# Mutating a minibinder against acyl carrier protein

The target is acyl carrier protein from Oleidesulfovibrio alaskensis.

Target sequence: MSVEEKVKKIIMDQLGVSAEEVKPEASFVEDLGADSLDLTELIMAMEEEFGTEIDDDDAQKILKVKDAIDYIAGKQ

Starting binder: PPPGSPAGRRERQRALDDIVARNSFEMLQLGRRVKAGDPDARRGLDALVRTLDAAEAIMPSPKLVRLRERVLEMKDRAQ

Predicted starting complex, target first:
């Protein structure tokens, strides 16, 4: 699977949302209903899948689906 | 405000959200320390469980139960 496909699957699994809801422009909090625990688990799941550490400054910039995809793609 | 009022319920919800946010962040930081091999991180996870137990005793919530479960899972993987 591509980076984009892997990140979208993690988001779908962690937030319980459909593929149609996981649009690049969708906000985790405002559009997908994520709370603080959801965001923490999402960060942890991405770190595990891609073997990277997402520091606090970078995590604060990951607000939309596209942000997560772009971040991981830039790290690979 | 009175605890049963609309304003009281909003204040309680805000307090709960703050507790969950702060302790979710602590769990993340402890997880990173575990990954880095910090031997003190496990004691930090134990302390976090006690903090969540105390918080739930005052303010019962499924969110606190869920967070506590995630902390326990992290402890088990750290062994």
């Amino acid at each position: 699977m591509s980076v984009e496909e892997k990140v979208k699957k993690i988001i779908m699994d962690q937030l319980g949302v459909s593929a149609e809801e996981v649009k690049p422009e969708a906000s985790f909090v405002e559009d997908l209903g994520a709370d603080s625990l959801d965001l923490t688990e999402l960060i942890m799941a991405m770190e595990e899948e891609f073997g990277t550490e997402i520091d606090d400054d970078d995590a604060q910039k990951i607000l939309k689906v596209k942000d997560a995809i772009d971040y991981i793609a830039g790290k690979q | 405000p009175p605890p049963g009022s609309p304003a009281g319920r909003r204040e309680r919800q805000r307090a709960l959200d703050d507790i969950v946010a702060r302790n979710s962040f602590e769990m993340l930081q402890l997880g990173r320390r575990v990954k880095a091999g910090d031997p003190d991180a496990r004691r930090g996870l134990d302390a976090l469980v006690r903090t969540l137990d105390a918080a739930e005793a005052i303010m019962p919530s499924p969110k606190l139960v869920r967070l506590r479960e995630r902390v326990l899972e992290m402890k088990d993987r750290a062994q």

All structures and binding outcomes here are computed, and none has been checked by experiment.

## F25R/R32H

Both mutations sit on helix 1 of the starting binder, the initial template. Phe25 rests against target Asp56, while Arg32 forms salt bridges with target Glu47, Glu53 and Asp56 and hydrogen-bonds to the Ile54 backbone.

Predicted affinity increases sharply, and this mutant becomes the template. Arg25 still lies against target Asp56, His32 hydrogen-bonds to target Glu47 and touches Glu53, and binder Met74 loses contact with target Met44. Arginine may suit an acidic neighbor better than phenylalanine does, but the contacts don't explain so large a gain despite lost salt bridges, and neither mutation is isolated.

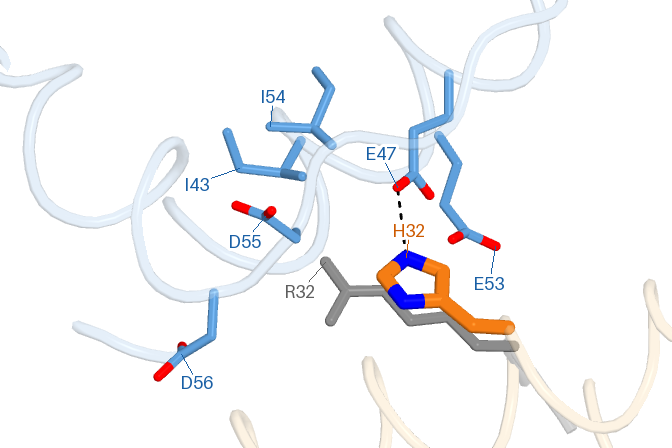
R32H, with the old side chain gray, the new one orange, and target residues including Glu47, Glu53 and Asp56 blue. Here and below, any dashes link polar atoms that lie close in one sampled model; only those that persist from model to model count as bonds in the text.

## S24T/R70S

Binder Ser24, on helix 1, touches target Thr40, and Arg70, on helix 3, forms a salt bridge with target Glu41. Computed binding goes down steeply, so the template stays. Thr24 touches target Leu37 as well as Thr40, and Ser70 makes only a hydrogen bond to Glu41. Losing the charge pair probably matters, though the branched threonine may also fit poorly.

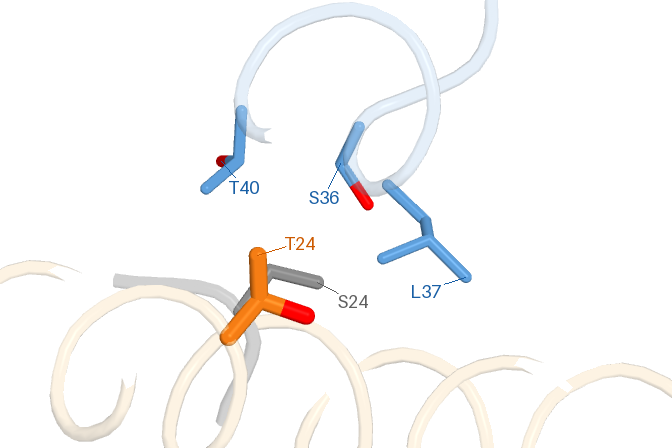
S24T beside target Ser36, Leu37 and Thr40.

## S24N/R66M

The template's Ser24 meets target Thr40, while Arg66, on helix 3, pairs with target Asp35, Asp38 and Glu41 and leans on Leu37. The calculation strongly disfavors this mutant. It yields no reliable bound arrangement, so new contacts are unknown. Removing a positive charge from that acidic cluster is one plausible cause, and crowding at binder position 24 another.

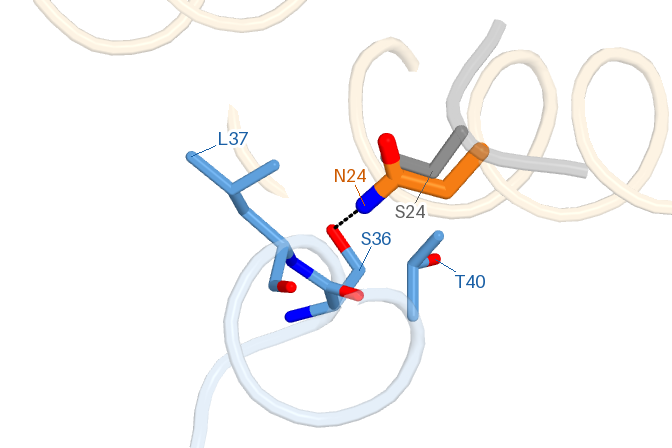
S24N near target Ser36, Leu37 and Thr40.

## R25Y/L67F

Binder Arg25 lies against target Asp56, and Leu67, on helix 3, against target Leu37. Predicted affinity is lower than the template's. Both aromatic replacements keep those partners, and binder Met27 and Met74 gain contacts with target Thr40 and Met44, respectively. The extra packing may not make up for losing a positive charge near Asp56.

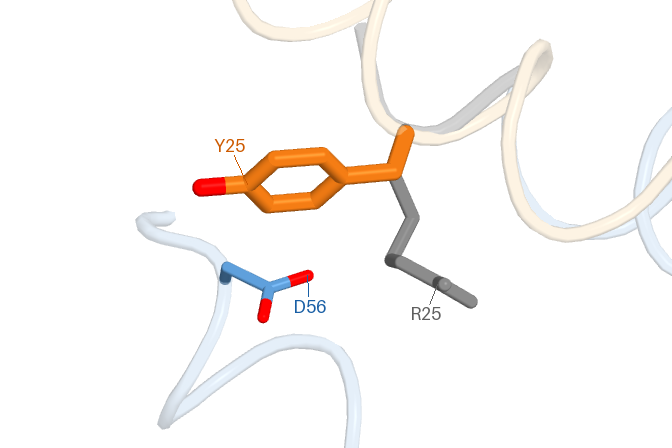
R25Y next to target Asp56.

## L28I/R70L

Leu28, on binder helix 1, nestles against target Ile43 and Met44, while Arg70 pairs with target Glu41. These mutations are predicted to be harmful. Ile28 adds target Thr40 to its contacts, and Leu70 touches target Glu41 and Met44. Binder Val20 reaches target Leu37 and binder Arg77 pairs with target Glu48, but Arg66 loses its bridge to target Asp35. The salt bridges lost may be worth more than the contacts gained.

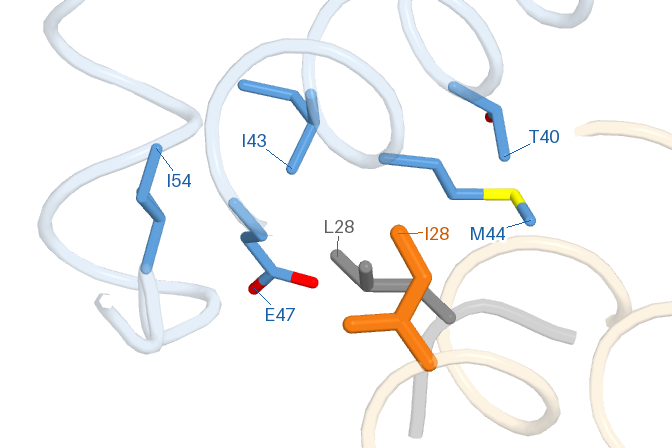
L28I with target Thr40, Ile43 and Met44.

## R66E/R70N

Between them, these binder arginines form salt bridges with target Asp35, Asp38 and Glu41. Predicted affinity decreases. Glu66 touches target Leu37 but brings its negative charge close to Glu41, while Asn70 hydrogen-bonds to Glu41 and touches target Met44. Exchanging attraction for repulsion is the likely cost.

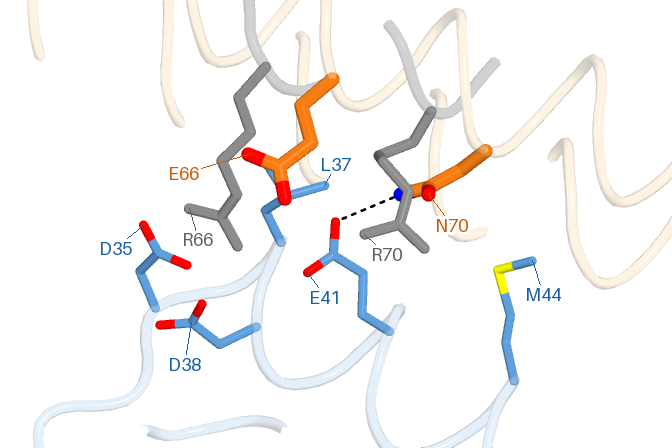
R66E/R70N facing target Asp35, Leu37, Asp38, Glu41 and Met44.

## S24L/R68F

Binder Ser24 sits against target Thr40, whereas Arg68, on helix 3, has no lasting contact with the target. Computed binding goes far down, and no trustworthy complex emerges. Leucine may be too large for the serine's place, though an indirect effect of Phe68 can't be excluded.

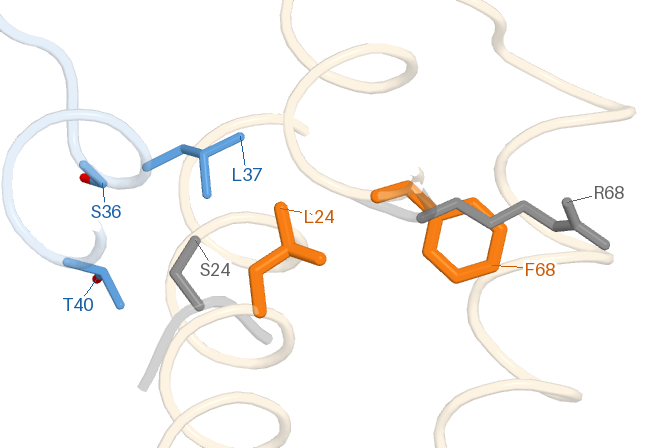
S24L/R68F superimposed on the template's pose, with target Ser36, Leu37 and Thr40.

## S24N/R25I

These neighbors on binder helix 1 touch target Thr40 and Asp56, respectively. The pair is predicted to be very harmful, and the binder cannot be placed with any certainty. Every replacement of Ser24 so far is larger and accompanies a steep drop, which suggests a tight space, although each comes with a second mutation.

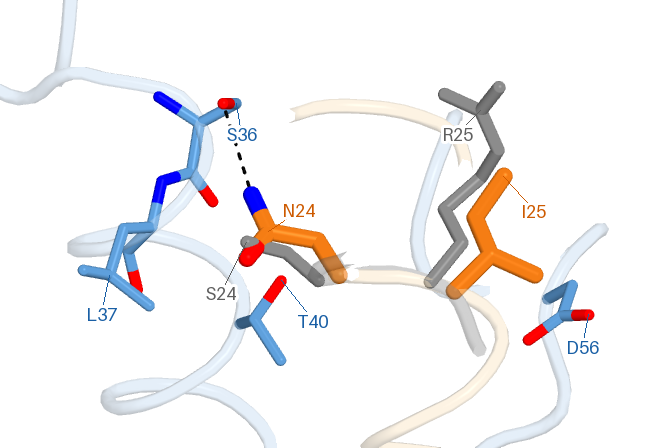
S24N/R25I with target Ser36, Leu37, Thr40 and Asp56.

## A21Q/H32K

On binder helix 1, Ala21 grazes target Ser36, and His32 hydrogen-bonds to target Glu47 and touches Glu53. Predicted affinity is much lower. Without a dependable pose, there are no contacts to explain why. Glutamine might crowd a close approach, or lysine might fail to reproduce the histidine's fit.

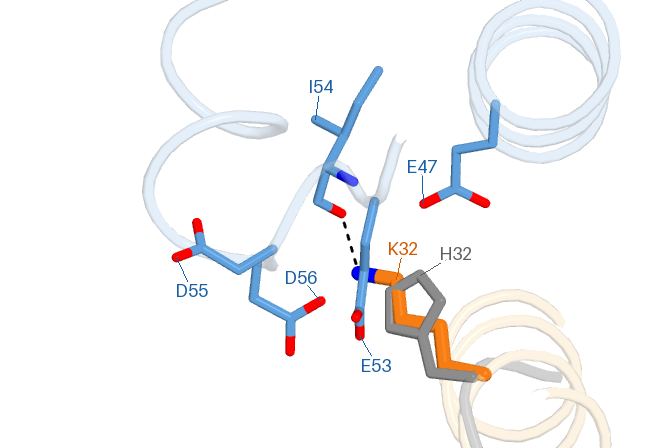
H32K near target Glu47, Glu53 and Asp56.

## R66M/L67V

Both binder residues touch target Leu37, and Arg66 also bridges to target Asp35, Asp38 and Glu41. This mutant is disfavored by the calculation. Met66 and Val67 retain the Leu37 contact, but the salt bridges disappear, suggesting that nonpolar packing alone cannot replace the arginine.

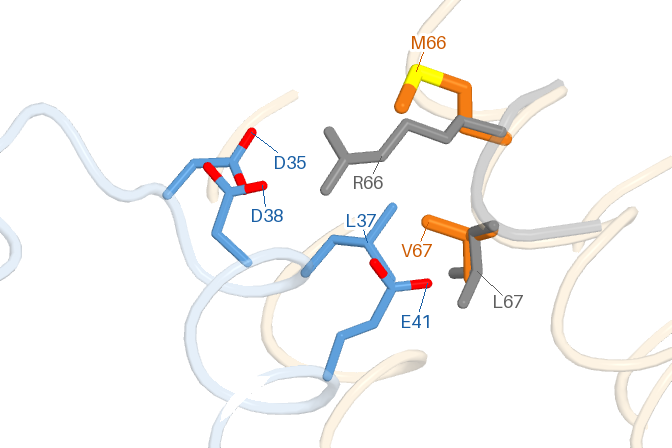
R66M/L67V beside target Asp35, Leu37, Asp38 and Glu41.

## R66D/L67Q

Again the template has Arg66 at the target's acidic cluster and Leu67 against target Leu37. Predicted affinity decreases greatly. Asp66 only brushes Leu37, while Gln67 stays against it. A short acid probably suits the negative surface poorly, and a polar amide is a less natural partner for leucine.

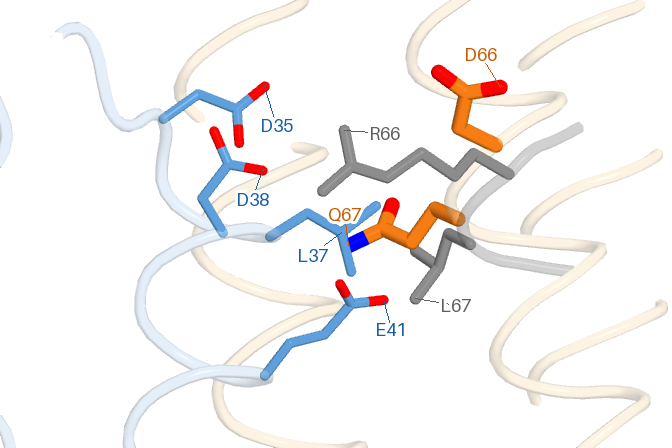
R66D/L67Q with target Asp35, Leu37, Asp38 and Glu41.

## A15L/H32R

Ala15, on binder helix 1, makes no persistent target contact, and His32 meets target Glu47 and Glu53. Computed binding goes down markedly. The restored Arg32 forms salt bridges with both glutamates and hydrogen-bonds to the target's Ile54 backbone, yet binder Leu28 loses target Ile43. Arginine may gain these bonds at the expense of nearby packing. That agrees with the F25R/R32H outcome, but Leu15 could contribute too.

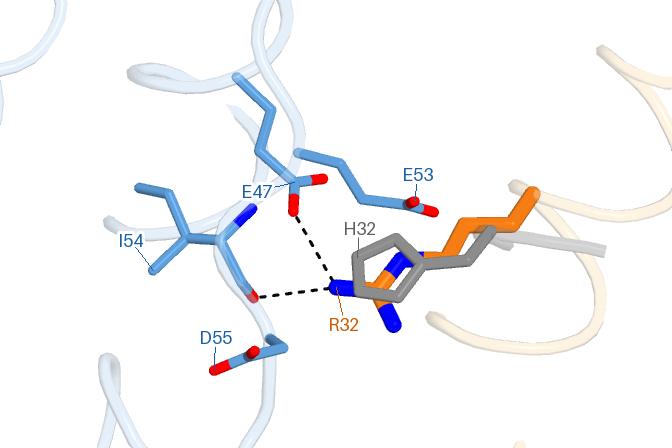
H32R beside target Glu47, Glu53, Ile54 and Asp55.

## K35Y/R66N

Binder Lys35, on helix 1, just reaches target Glu47, while Arg66 pairs with target Asp35, Asp38 and Glu41. The calculation heavily disfavors the combination. Tyr35 finds no steady partner and Asn66 only skims target Leu37. Binder His32 gains a hydrogen bond to target Glu53, probably too little to offset removing positive charge from both sites.

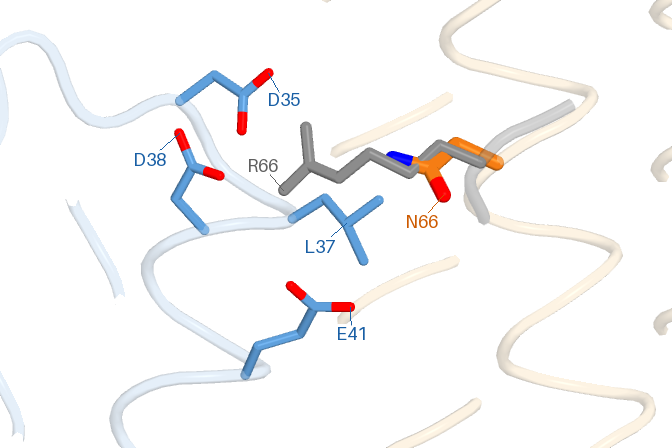
R66N near target Asp35, Leu37, Asp38 and Glu41.

## R25Y/L67M

In the template, Arg25 touches target Asp56 and Leu67 touches target Leu37. Predicted affinity is far lower. Tyr25 has no stable target contact, and binder Arg66 loses its bridge to target Asp35. Met67 holds Leu37, joined by binder Val20, while binder His32 and Lys35 gain bonds to target Glu53 and Glu47, respectively. Both Tyr25 mutants fall behind, hinting that arginine better suits this acidic edge.

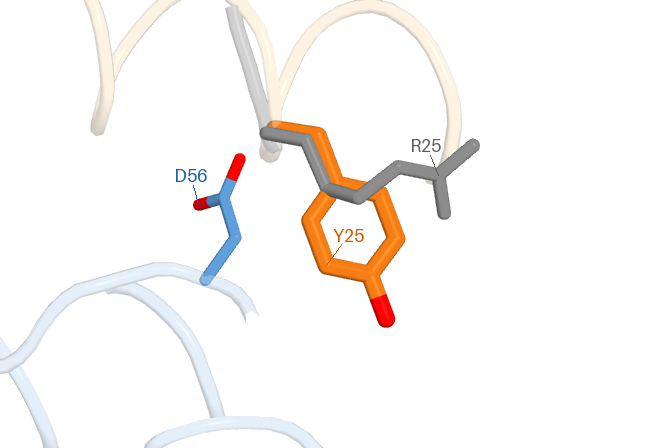
R25Y shown with target Asp56.

## L16V/V20Y

On binder helix 1, Leu16 has no regular target partner and Val20 lightly brushes target Leu37. Computed binding goes up, and both mutations join F25R/R32H in the template.

Tyr20 hydrogen-bonds to target Asp35 and lies across Asp35, Ser36 and Leu37. Binder Ser24 gains contact with target Ser36 and a backbone hydrogen bond to Thr40, although binder Leu67 leaves Leu37. Tyrosine plausibly helps by offering both a broad ring and a hydroxyl, but its effect isn't separated from that of Val16.

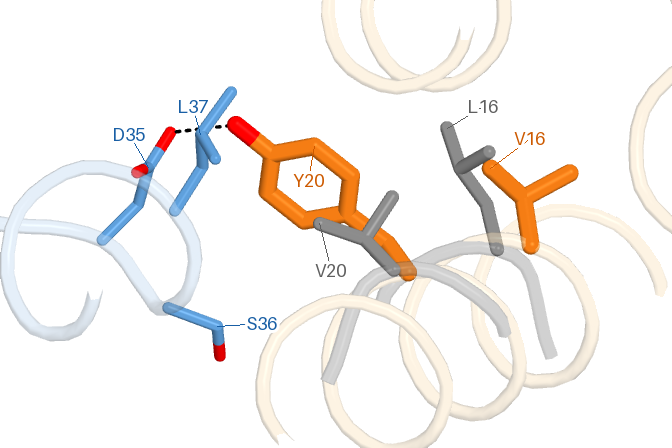
L16V/V20Y with target Asp35, Ser36 and Leu37.

## L28Y/R66Y

Binder Leu28 fits against target Ile43 and Met44, and Arg66 now bridges to target Asp35 and Asp38 while touching Leu37. The mutations are predicted to be severely harmful. No convincing bound structure results. Tyr28 may be too bulky or polar for its hydrophobic site, and Tyr66 cannot supply the arginine's charge.

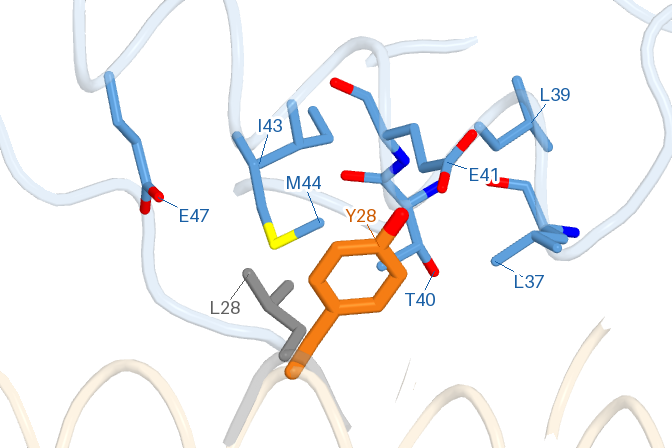
L28Y superimposed on the template's pose, among target residues including Thr40, Ile43 and Met44.

## M27F/L64F

Met27, on binder helix 1, makes only glancing contact with target Leu37, Thr40 and Met44, and Leu64, on helix 3, has no steady target partner. Predicted affinity is higher, making this the new template.

Phe27 settles against target Leu37 and Met44, and binder Leu67 regains Leu37. The rigid ring probably fills this nonpolar space better than methionine. Phe64 still lacks a steady target contact but could help by adjusting the binder's own packing.

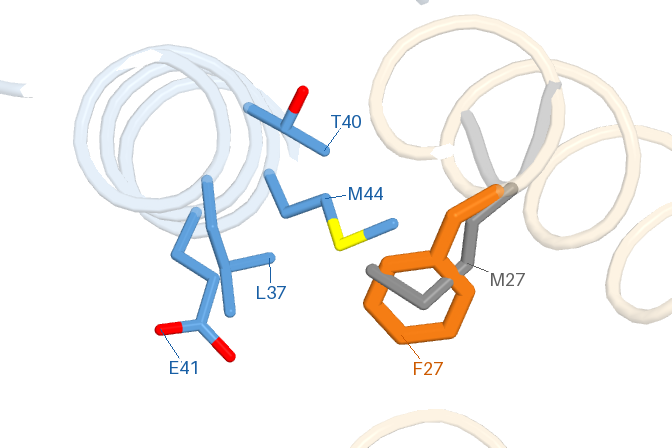
M27F with target Leu37, Thr40, Glu41 and Met44.

## A21T/R70Y

Binder Ala21 grazes target Ser36, and Arg70 pairs with target Glu41. A large decrease in predicted affinity follows. Thr21 presses against Ser36, and Tyr70 touches target Leu37 and hydrogen-bonds to Glu41. Binder Ser24, Leu28 and His32 also gain contacts, but Arg66 loses its bridge to Glu41 and binder Met74 leaves target Met44. Depriving Glu41 of both arginine partners may outweigh the additions.

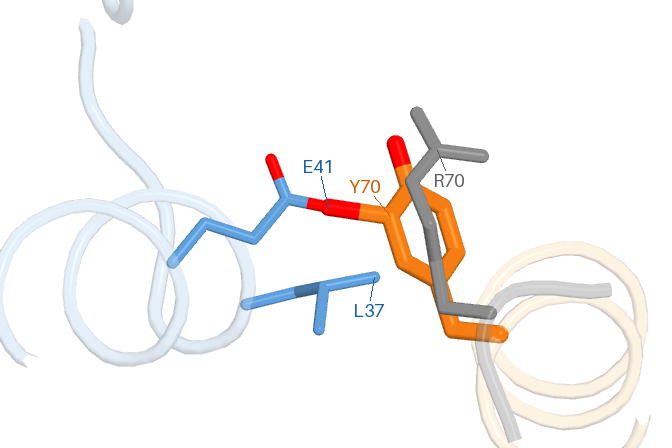
R70Y beside target Leu37 and Glu41.

## K35L/R70S

In this template, Lys35 forms a salt bridge with target Glu47, as Arg70 does with target Glu41. The mutant is strongly disfavored by the calculation and is not kept. Leu35 makes no lasting target contact, while Ser70 touches target Leu37 and hydrogen-bonds to Glu41. Losing both charge pairs is the likely reason.

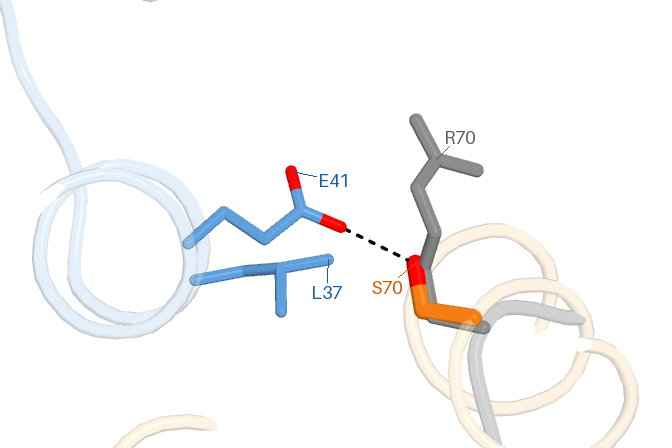
R70S next to target Leu37 and Glu41.

## L16V/V20Y/F25R/M27F/R32H/L64F

The best design overall carries F25R/R32H, L16V/V20Y and M27F/L64F. Its predicted affinity is far higher than the starting binder's, and its interface is modelled with confidence.

Final binder: PPPGSPAGRRERQRAVDDIYARNSREFLQLGHRVKAGDPDARRGLDALVRTLDAAEAIMPSPKFVRLRERVLEMKDRAQ

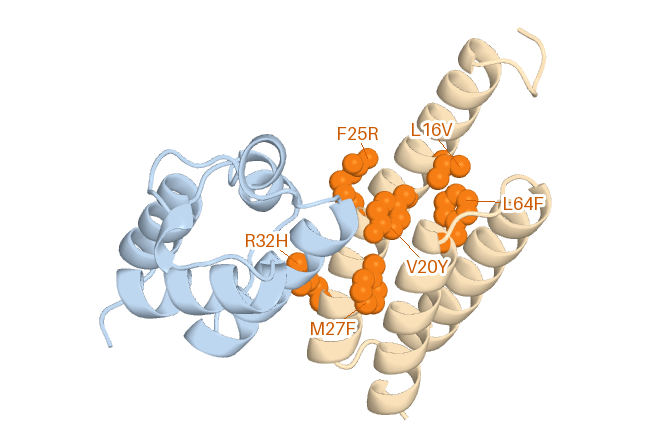
The final complex, with the target pale blue, the binder pale orange and side chains that differ from the start as orange spheres.

## What this target wants from a binder

The predictions favor nonpolar packing on target Leu37, Ile43 and Met44, supplied by binder Phe27 and Leu28 on helix 1 and Leu67 and Met74 on helix 3. Binder Tyr20 extends that packing and hydrogen-bonds to target Asp35, while small Ser24 sits close against target Ser36 and Thr40.

Around this center, they favor long, positive side chains: binder Arg66 for target Asp35, Asp38 and Glu41, binder Arg70 for Glu41, and binder Lys35 for target Glu47. Binder position 32 is an exception, since the favored designs pair histidine there with arginine at 25, even though Arg32 makes salt bridges.

The calculations argue against enlarging binder Ala21 or Ser24, replacing Leu28 or Leu67, and putting neutral or acidic residues at 66 or 70, even when new contacts appear. Every mutant changes two residues, so these single-position preferences remain inferences.